# Side-chain requirements of a minibinder for a DUF559 domain-containing protein

The target, a DUF559 domain-containing protein from Planctomycetia (possibly one domain of it): MTKRNPIEDARELRKRQTEAEVLLWSMLRAKQVCGLKFRRQYPEPPYILDFACHAKKFAVEIDGGYHDDQYEKDQQRERYLIDKGWDIIRFPNEDVLGDVESVAIVIAKHLGLKYEFKKRPGGISSVLHRQRIHTDQEQRRPQP

The starting design, a 64-residue minibinder: MTREEHLAFAAELEALMAAGDYKGAVYEILVVEGWYTEENLFDFDDPAEMKSVAENFISWLRAN

In silico complex, binder last:
């Protein structure tokens, strides 16, 4: 009998994915990267895109890598989104968490743009980022 | 959702669109998808984009 708690393992994985999403959004928000307007959780039914630039029909997705056995569903989703005209690039969680500016540089290069980052003052995004970090820390409770 | 639920939701969104309430239509879409946050909705600040997103979603609902 395993002693692992699958619910807690799944919860921890979701928190890491949320952290990567928050970090990438801290770069993509407010037209900071190449003046591009990104939207989070962009509806393209039946799917939701992590980050989408409507004007370029371009999306960025963070791949959890956790469920690689969903290959056939991933192919169906990708085919559908390509048929809808989406240009999609995916980054693993670890690439985002390890070096988010490199992710932004790859995005600019993919679109044929000169990389530019114009930092904008914090706002709703900064408040949300702090709120999500605070919630995660409360749930994990650091060990003494 | 069932086919009937898709059509009912499409009618609800269409009523909002006819009233010019594109942001209300996007709000309902985000709520149904389970992704609504106040910041996500505020990120939608372009009426033309909101209209396009809502129209695309309505079209999908009626086709599926």
């Amino acid at each position: 009998m395993t002693k692992r708690n699958p619910i807690e393992d799944a919860r921890e994985l979701r928190k890491r994915q949320t952290e990567a999403e928050v970090l990438l959004w801290s770069m993509l928000r407010a037209k900071q990267v190449c003046g591009l307007k990104f939207r989070r959780q962009y509806p393209e039914p039946p799917y939701i895109l992590d980050f989408a630039c409507h004007a370029k029909k371009f999306a960025v997705e963070i791949d959890g890598g956790y469920h690689d056995d969903q290959y056939e569903k991933d192919q169906q989703r990708e085919r559908y989104l390509i048929d809808k005209g989406w240009d999609i690039i995916r980054f693993p969680n670890e690439d985002v968490l390890g070096d988010v500016e490199s992710v932004a540089i790859v995005i600019a290069k993919h679109l044929g743009l000169k990389y530019e980052f114009k930092k904008r003052p914090g706002g709703i995004s900064s408040v949300l980022h702090r709120q999500r970090i605070h919630t995660d820390q409360e749930q994990r409770r650091p060990q003494p | 959702m069932t086919r009937e639920e898709h059509l009912a939701f499409a009618a609800e969104l269409e009523a909002l669109m006819a009233a010019g309430d594109y942001k209300g239509a996007v709000y309902e879409i985000l709520v149904v998808e389970g992704w609504y946050t106040e910041e996500n909705l505020f990120d939608f600040d372009d009426p033309a984009e909101m209209k396009s997103v809502a129209e695309n979603f309505i079209s999908w609902l009626r086709a599926n």

The site centres on a stretch of the target that runs from a basic loop (K37, R39, R40) through Q41 to a largely nonpolar surface (Y42, P43, P45, P46, I48), interrupted by E44. Target W25 and H54 contribute from helices. All structures and binding effects described here are model predictions, and experiments might show otherwise.

The designs form a ranked series. Each is made from the running best and compared with it, and its mutations are carried forward only if it takes over that role.

## Helix 3 and the basic loop

N40Y/F44W is far inferior to the starting design by the score. Binder N40 originally grazes target R40 and Q41, while binder F44, in the loop after helix 3, rests against target R39. The mutant cannot be placed reliably on the target. Two larger aromatic side chains may crowd the basic loop, though their effects cannot be separated.

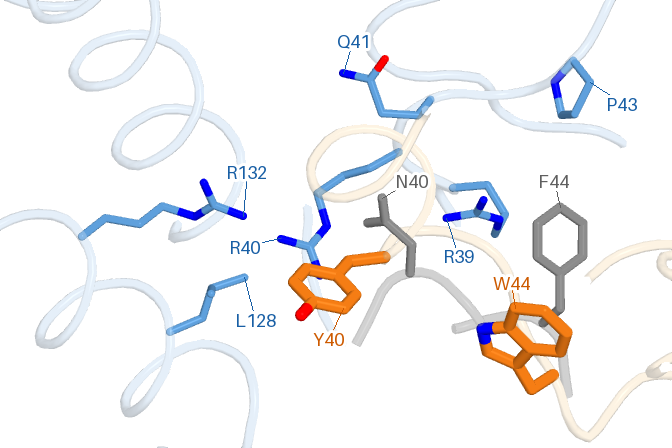
N40Y/F44W laid onto the earlier pose near target R39, R40 and Q41, with old side chains gray, new ones orange and target residues blue. Dashes in these pictures mark polar contacts in a single prediction; the description keeps to bonds found in a majority of the models.

N40E/D43Y gives a predicted loss. Binder D43 lies against target W25 and R39 and forms a salt bridge with R40, which tyrosine cannot reproduce. No dependable pose emerges, so the new carboxylate at binder position 40 apparently does not compensate.

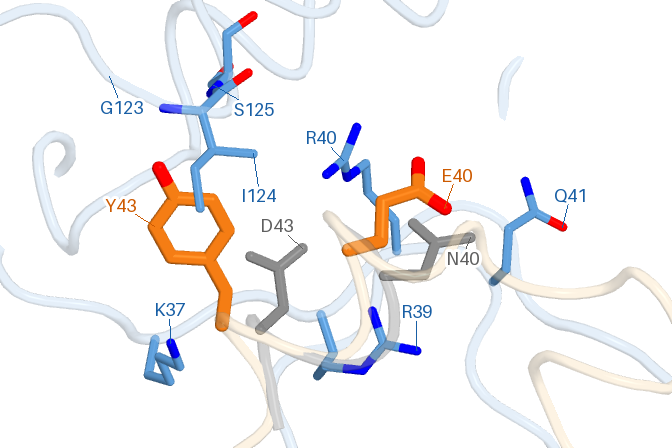
N40E/D43Y laid onto the earlier pose, with target K37, R39, R40 and Q41.

D45M alone brings a large predicted loss. The binder's loop aspartate pairs with target K37, and with neutral methionine in its place the binding mode becomes uncertain. This suggests that the charge pair helps to anchor the loop.

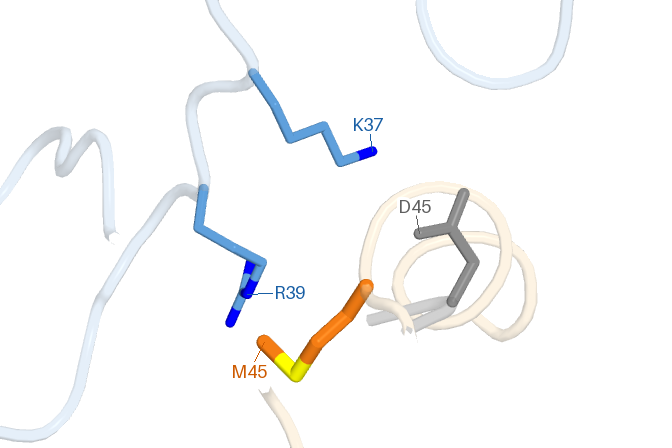
D45M laid onto the earlier pose beside target K37 and R39.

## Helices 3 and 4 across the site

By the score, E39S/V53Y is far inferior. Binder E39 in helix 3 forms a salt bridge with target R40, and binder V53 in helix 4 fits against target Y42 and P43. Serine removes the charge and tyrosine may overfill the valine's space, but without a trustworthy complex either explanation remains possible.

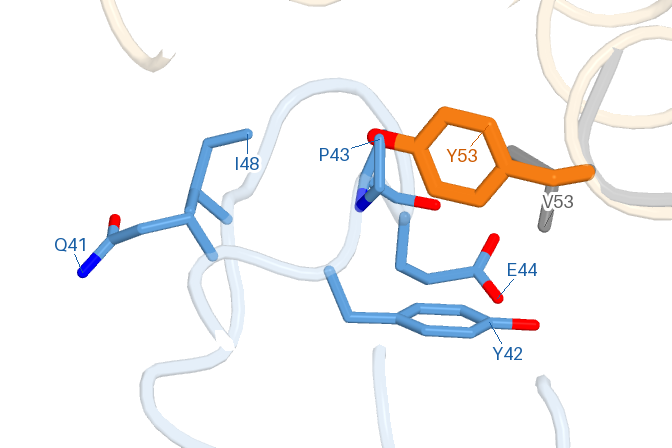
V53Y laid onto the earlier pose near target Y42, P43 and E44.

A large predicted loss follows E49K/N56S. In binder helix 4, E49 touches target R39 and H54, and N56 hydrogen bonds to target E44. The mutant has no well-defined placement. Lysine would bring positive charge beside an arginine, and serine may be too short to keep the hydrogen bond.

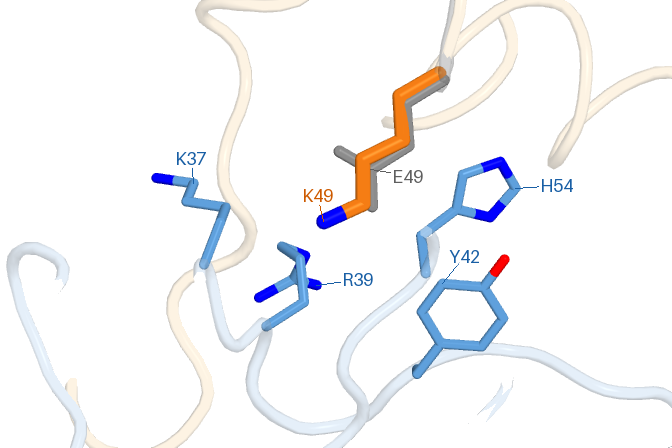
E49K laid onto the earlier pose, with target K37, R39, Y42 and H54.

E39Q is far inferior by the score. Glutamine preserves the size of binder E39 but lacks the charge that pairs with target R40, and the pose is no longer reliable. Charge therefore seems to matter here, and its removal could also account for the E39S/V53Y result.

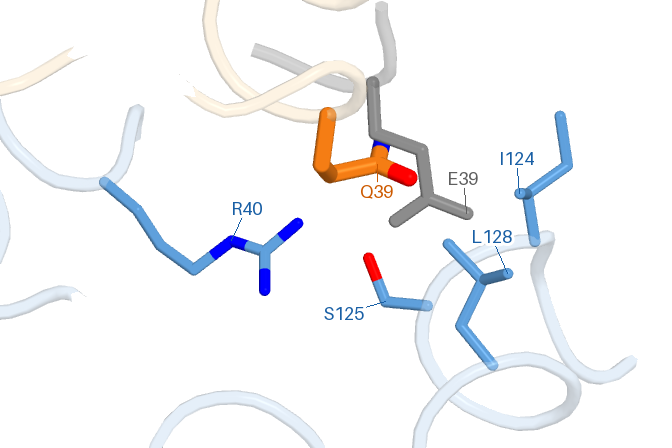
E39Q with target R40, I124, S125 and L128.

## Helix 2 and the adjoining loop

L30D/W35V produces a large predicted loss. Binder L30 covers target P43, while binder W35 lies across target Q41 and I48. The model finds no convincing arrangement for the mutant. Burying a carboxylate against proline could be costly, as could shrinking the tryptophan, and this pair cannot distinguish the two.

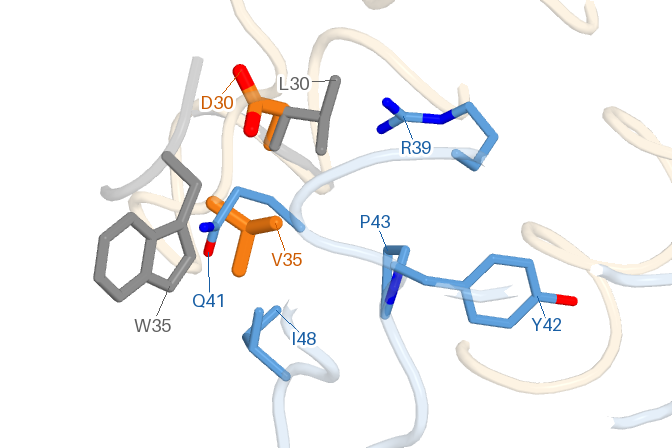
L30D/W35V laid onto the earlier pose near target Q41, P43 and I48.

Y27K/E33D is far superior by the score and becomes the running best. Binder position 27 has no persistent target contact before or after. The shorter acid at binder position 33 keeps its contact with target I48 and adds a salt bridge to target R141. The pose also shifts, and binder N40 gains a hydrogen bond to target R40. These polar contacts plausibly contribute, although neither mutation is tested alone.

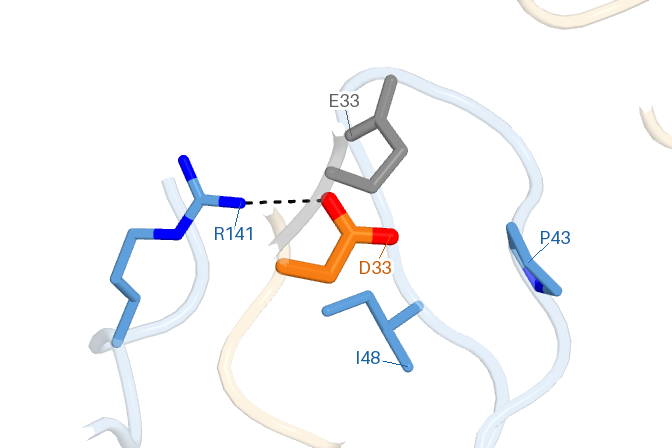
E33D with target P43, I48 and R141.

## The interface margins and helix 3

With Y36R/D43T, the predicted loss is large. Binder position 36 makes no lasting target contact in either form. Threonine at binder position 43 hydrogen bonds to target R39, but gives up the aspartate's packing against target W25 and its salt bridge with R40. The binder moves, and its N40 also loses hold of target R40. Neutral hydrogen bonds seem a poor substitute for this network.

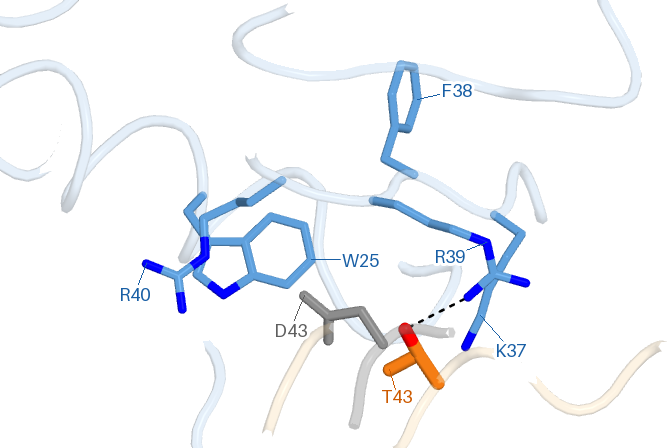
D43T among target W25, K37, R39 and R40.

E38W proves far inferior by the score. Binder E38, in helix 3, has no stable target partner, and the mutant has no reliable pose, so the contacts do not explain the result.

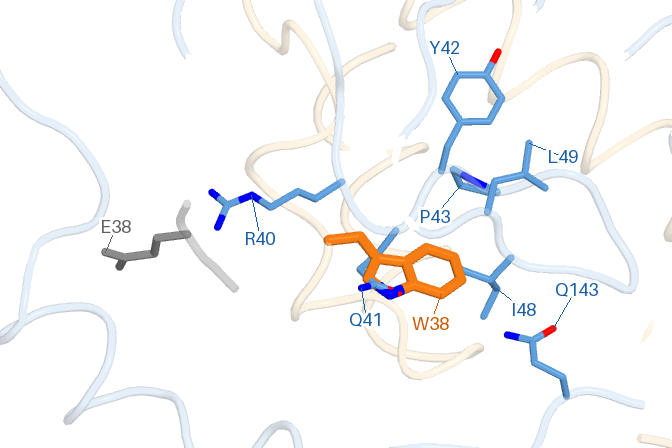
E38W laid onto the earlier pose near target R40, Q41, Y42 and I48.

V32H leaves the score essentially unchanged and is not kept. Binder V32, in helix 2, only brushes target R141, and histidine holds no contact in the shifted pose. That marginal interaction appears dispensable.

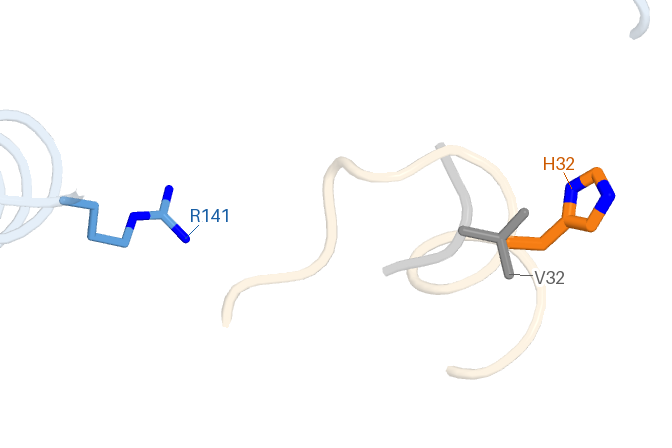
V32H beside target R141.

M17L/F42A yields a predicted gain, and both mutations join the running best. These binder positions, in helices 1 and 3 respectively, have no consistent target contact before or after. The pose shifts, perhaps through altered packing within the binder, but the contacts offer no direct explanation.

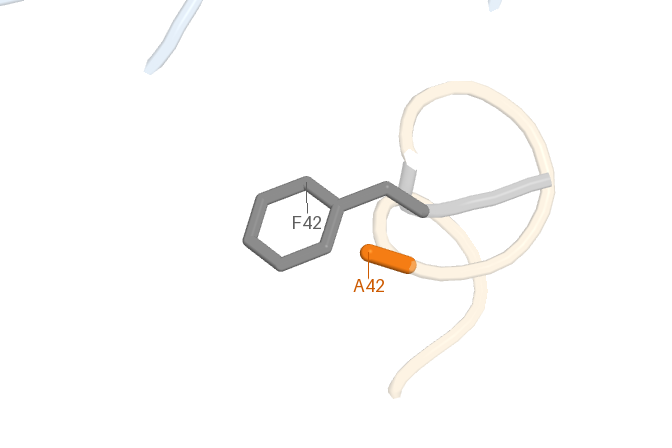
F42A in the binder, with no target residue near enough to be drawn.

## Contacts around target R39

M1H/E49Q is far inferior by the score. Binder M1 makes no sustained target contact, whereas binder E49 now forms a salt bridge with target R39 as well as touching target H54. The mutant's placement is uncertain. Loss of the charge pair is the likelier cause, though it is not isolated.

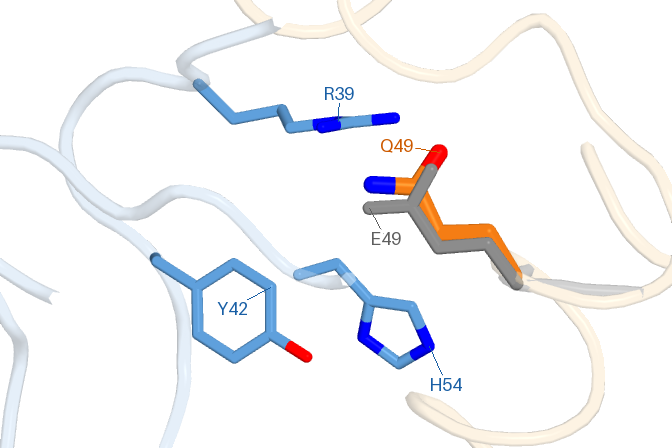
E49Q laid onto the earlier pose, with target R39, Y42 and H54.

For W35D/E49L, the result is a large predicted loss. Aspartate puts a charge where binder W35 meets target Q41 and I48, and leucine removes the charge facing target R39. No credible complex results. All three replacements of binder E49 discard its acid and fare poorly, although each has a companion mutation.

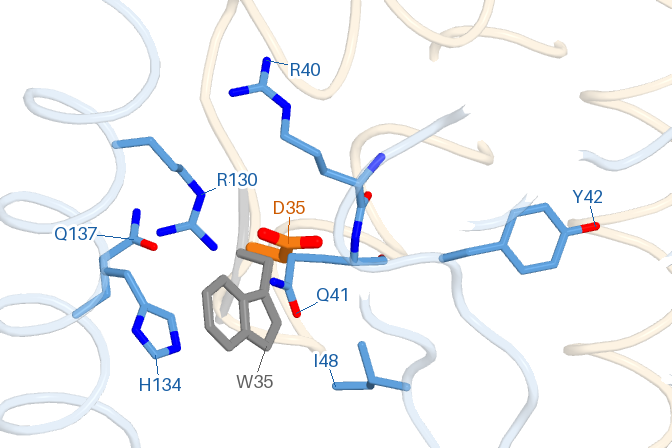
W35D laid onto the earlier pose near target R40, Q41 and I48.

D43E/F57Y is about level with the running best and is not carried forward. Glutamate at binder position 43 still lies against target W25 and R39, but moves its salt bridge from target R40 to K37 and adds a backbone hydrogen bond with R39. Tyrosine at binder position 57 covers target P43 and P45, as phenylalanine does. Preserving the acid and the aromatic ring probably explains the tolerance.

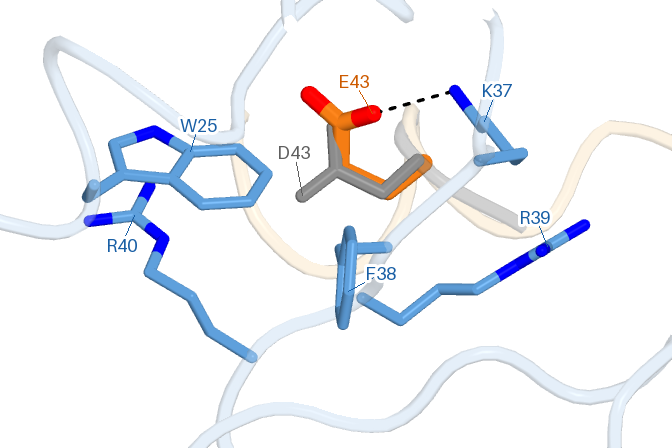
D43E among target W25, K37, R39 and R40.

## Contacts around target R40 and Q41

W35V on its own is superior by the score and enters the running best. Valine keeps the contact with target Q41 and releases target I48, while binder D43 gains a hydrogen bond to the backbone of target R40. A compact, uncharged side chain may let the binder settle against the basic loop. This casts suspicion on L30D in the earlier L30D/W35V pair, although the surrounding binder sequence has since changed.

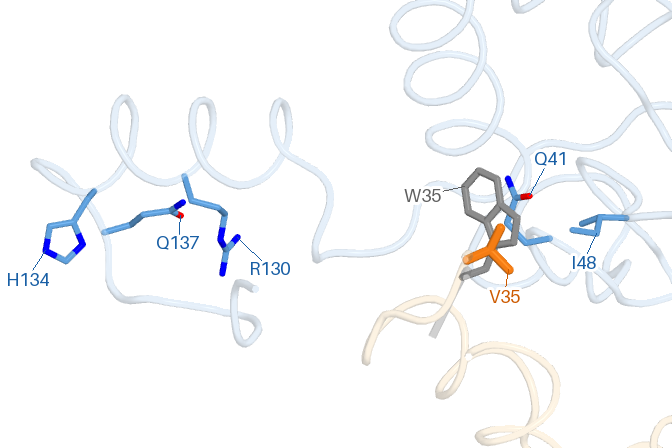
W35V with target Q41, I48, R130, H134 and Q137.

N40D/D45E incurs a large predicted loss. Binder D40 replaces a hydrogen bond to target R40 with a salt bridge, but binder E45 loses target K37 and only skims R39. In the shifted pose, binder M1 reaches target R4 and N5, and binder F9 also meets N5. Meanwhile, binder D33 leaves target I48, binder D43 leaves target W25, and binder E39 loses a backbone hydrogen bond with target R40. The new contacts apparently fail to repay those lost.

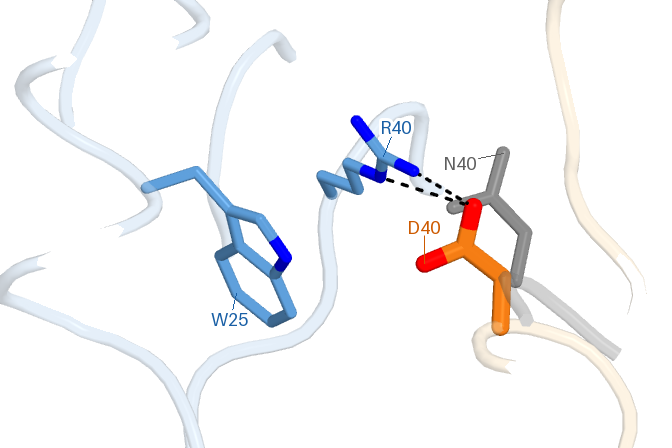
N40D with target W25 and R40, the old binder laid onto the new pose.

L30A makes no appreciable difference to the score, so leucine stays. By this stage binder L30 only lightly contacts target Q41 and P43, and alanine holds neither. Binder N40 gains packing against target R40 as binder F44 loses target P43. Since leucine's bulk seems unnecessary here, any earlier penalty from L30D may reflect its charge or the closer contact in the starting pose.

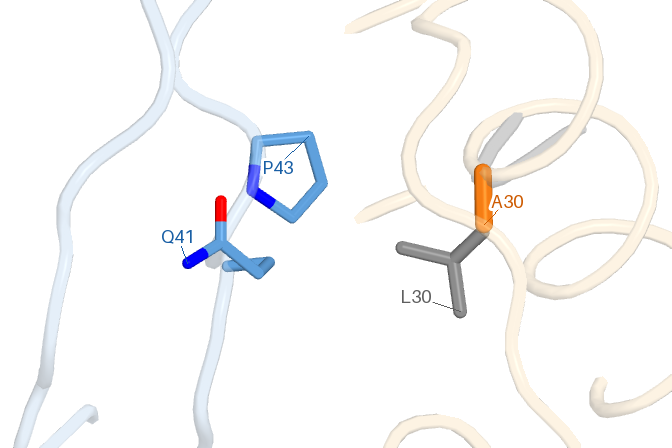
L30A beside target Q41 and P43.

## The interface as a whole

The overall best design carries M17L/Y27K/E33D/W35V/F42A. It is far superior to the start by the score, and its interface is predicted with confidence.

Its sequence is: MTREEHLAFAAELEALLAAGDYKGAVKEILVVDGVYTEENLADFDDPAEMKSVAENFISWLRAN

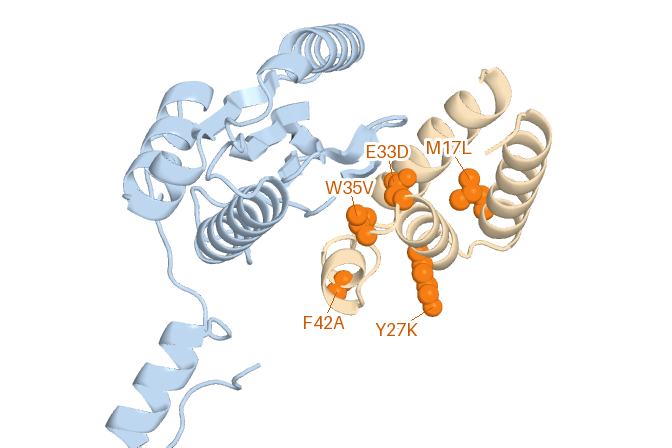
The final complex, with the target pale blue, the binder pale orange and side chains that differ from the start as orange spheres.

The predictions favor acidic binder side chains facing the target's basic loop: D43 for target R40, D45 for K37 and E49 for R39. Glutamate appears acceptable at binder position 43, whereas aspartate is the safer choice at 45. Binder E39 and N40 are also worth retaining beside target R40, although E39 ends with a backbone hydrogen bond in place of its salt bridge. Single mutations support the need for charge most directly at binder positions 39 and 45.

Next to these charges, the modelled interface covers target Y42, P43, P45 and P46 with the binder's nonpolar I29, F44, V53, F57 and W60, while binder N56 hydrogen bonds to target E44. A small nonpolar residue is favored at binder position 35. Binder D33, introduced together with K27, suits the edge by target I48, though its bridge to target R141 is absent from the final complex.

The predictions argue against neutralizing or reversing the acids that face the basic loop, and against tryptophan at binder position 38. With less certainty, because the mutations are paired, they also disfavor acids at binder positions 30, 35 and 40, and larger aromatics at 40, 44 and 53.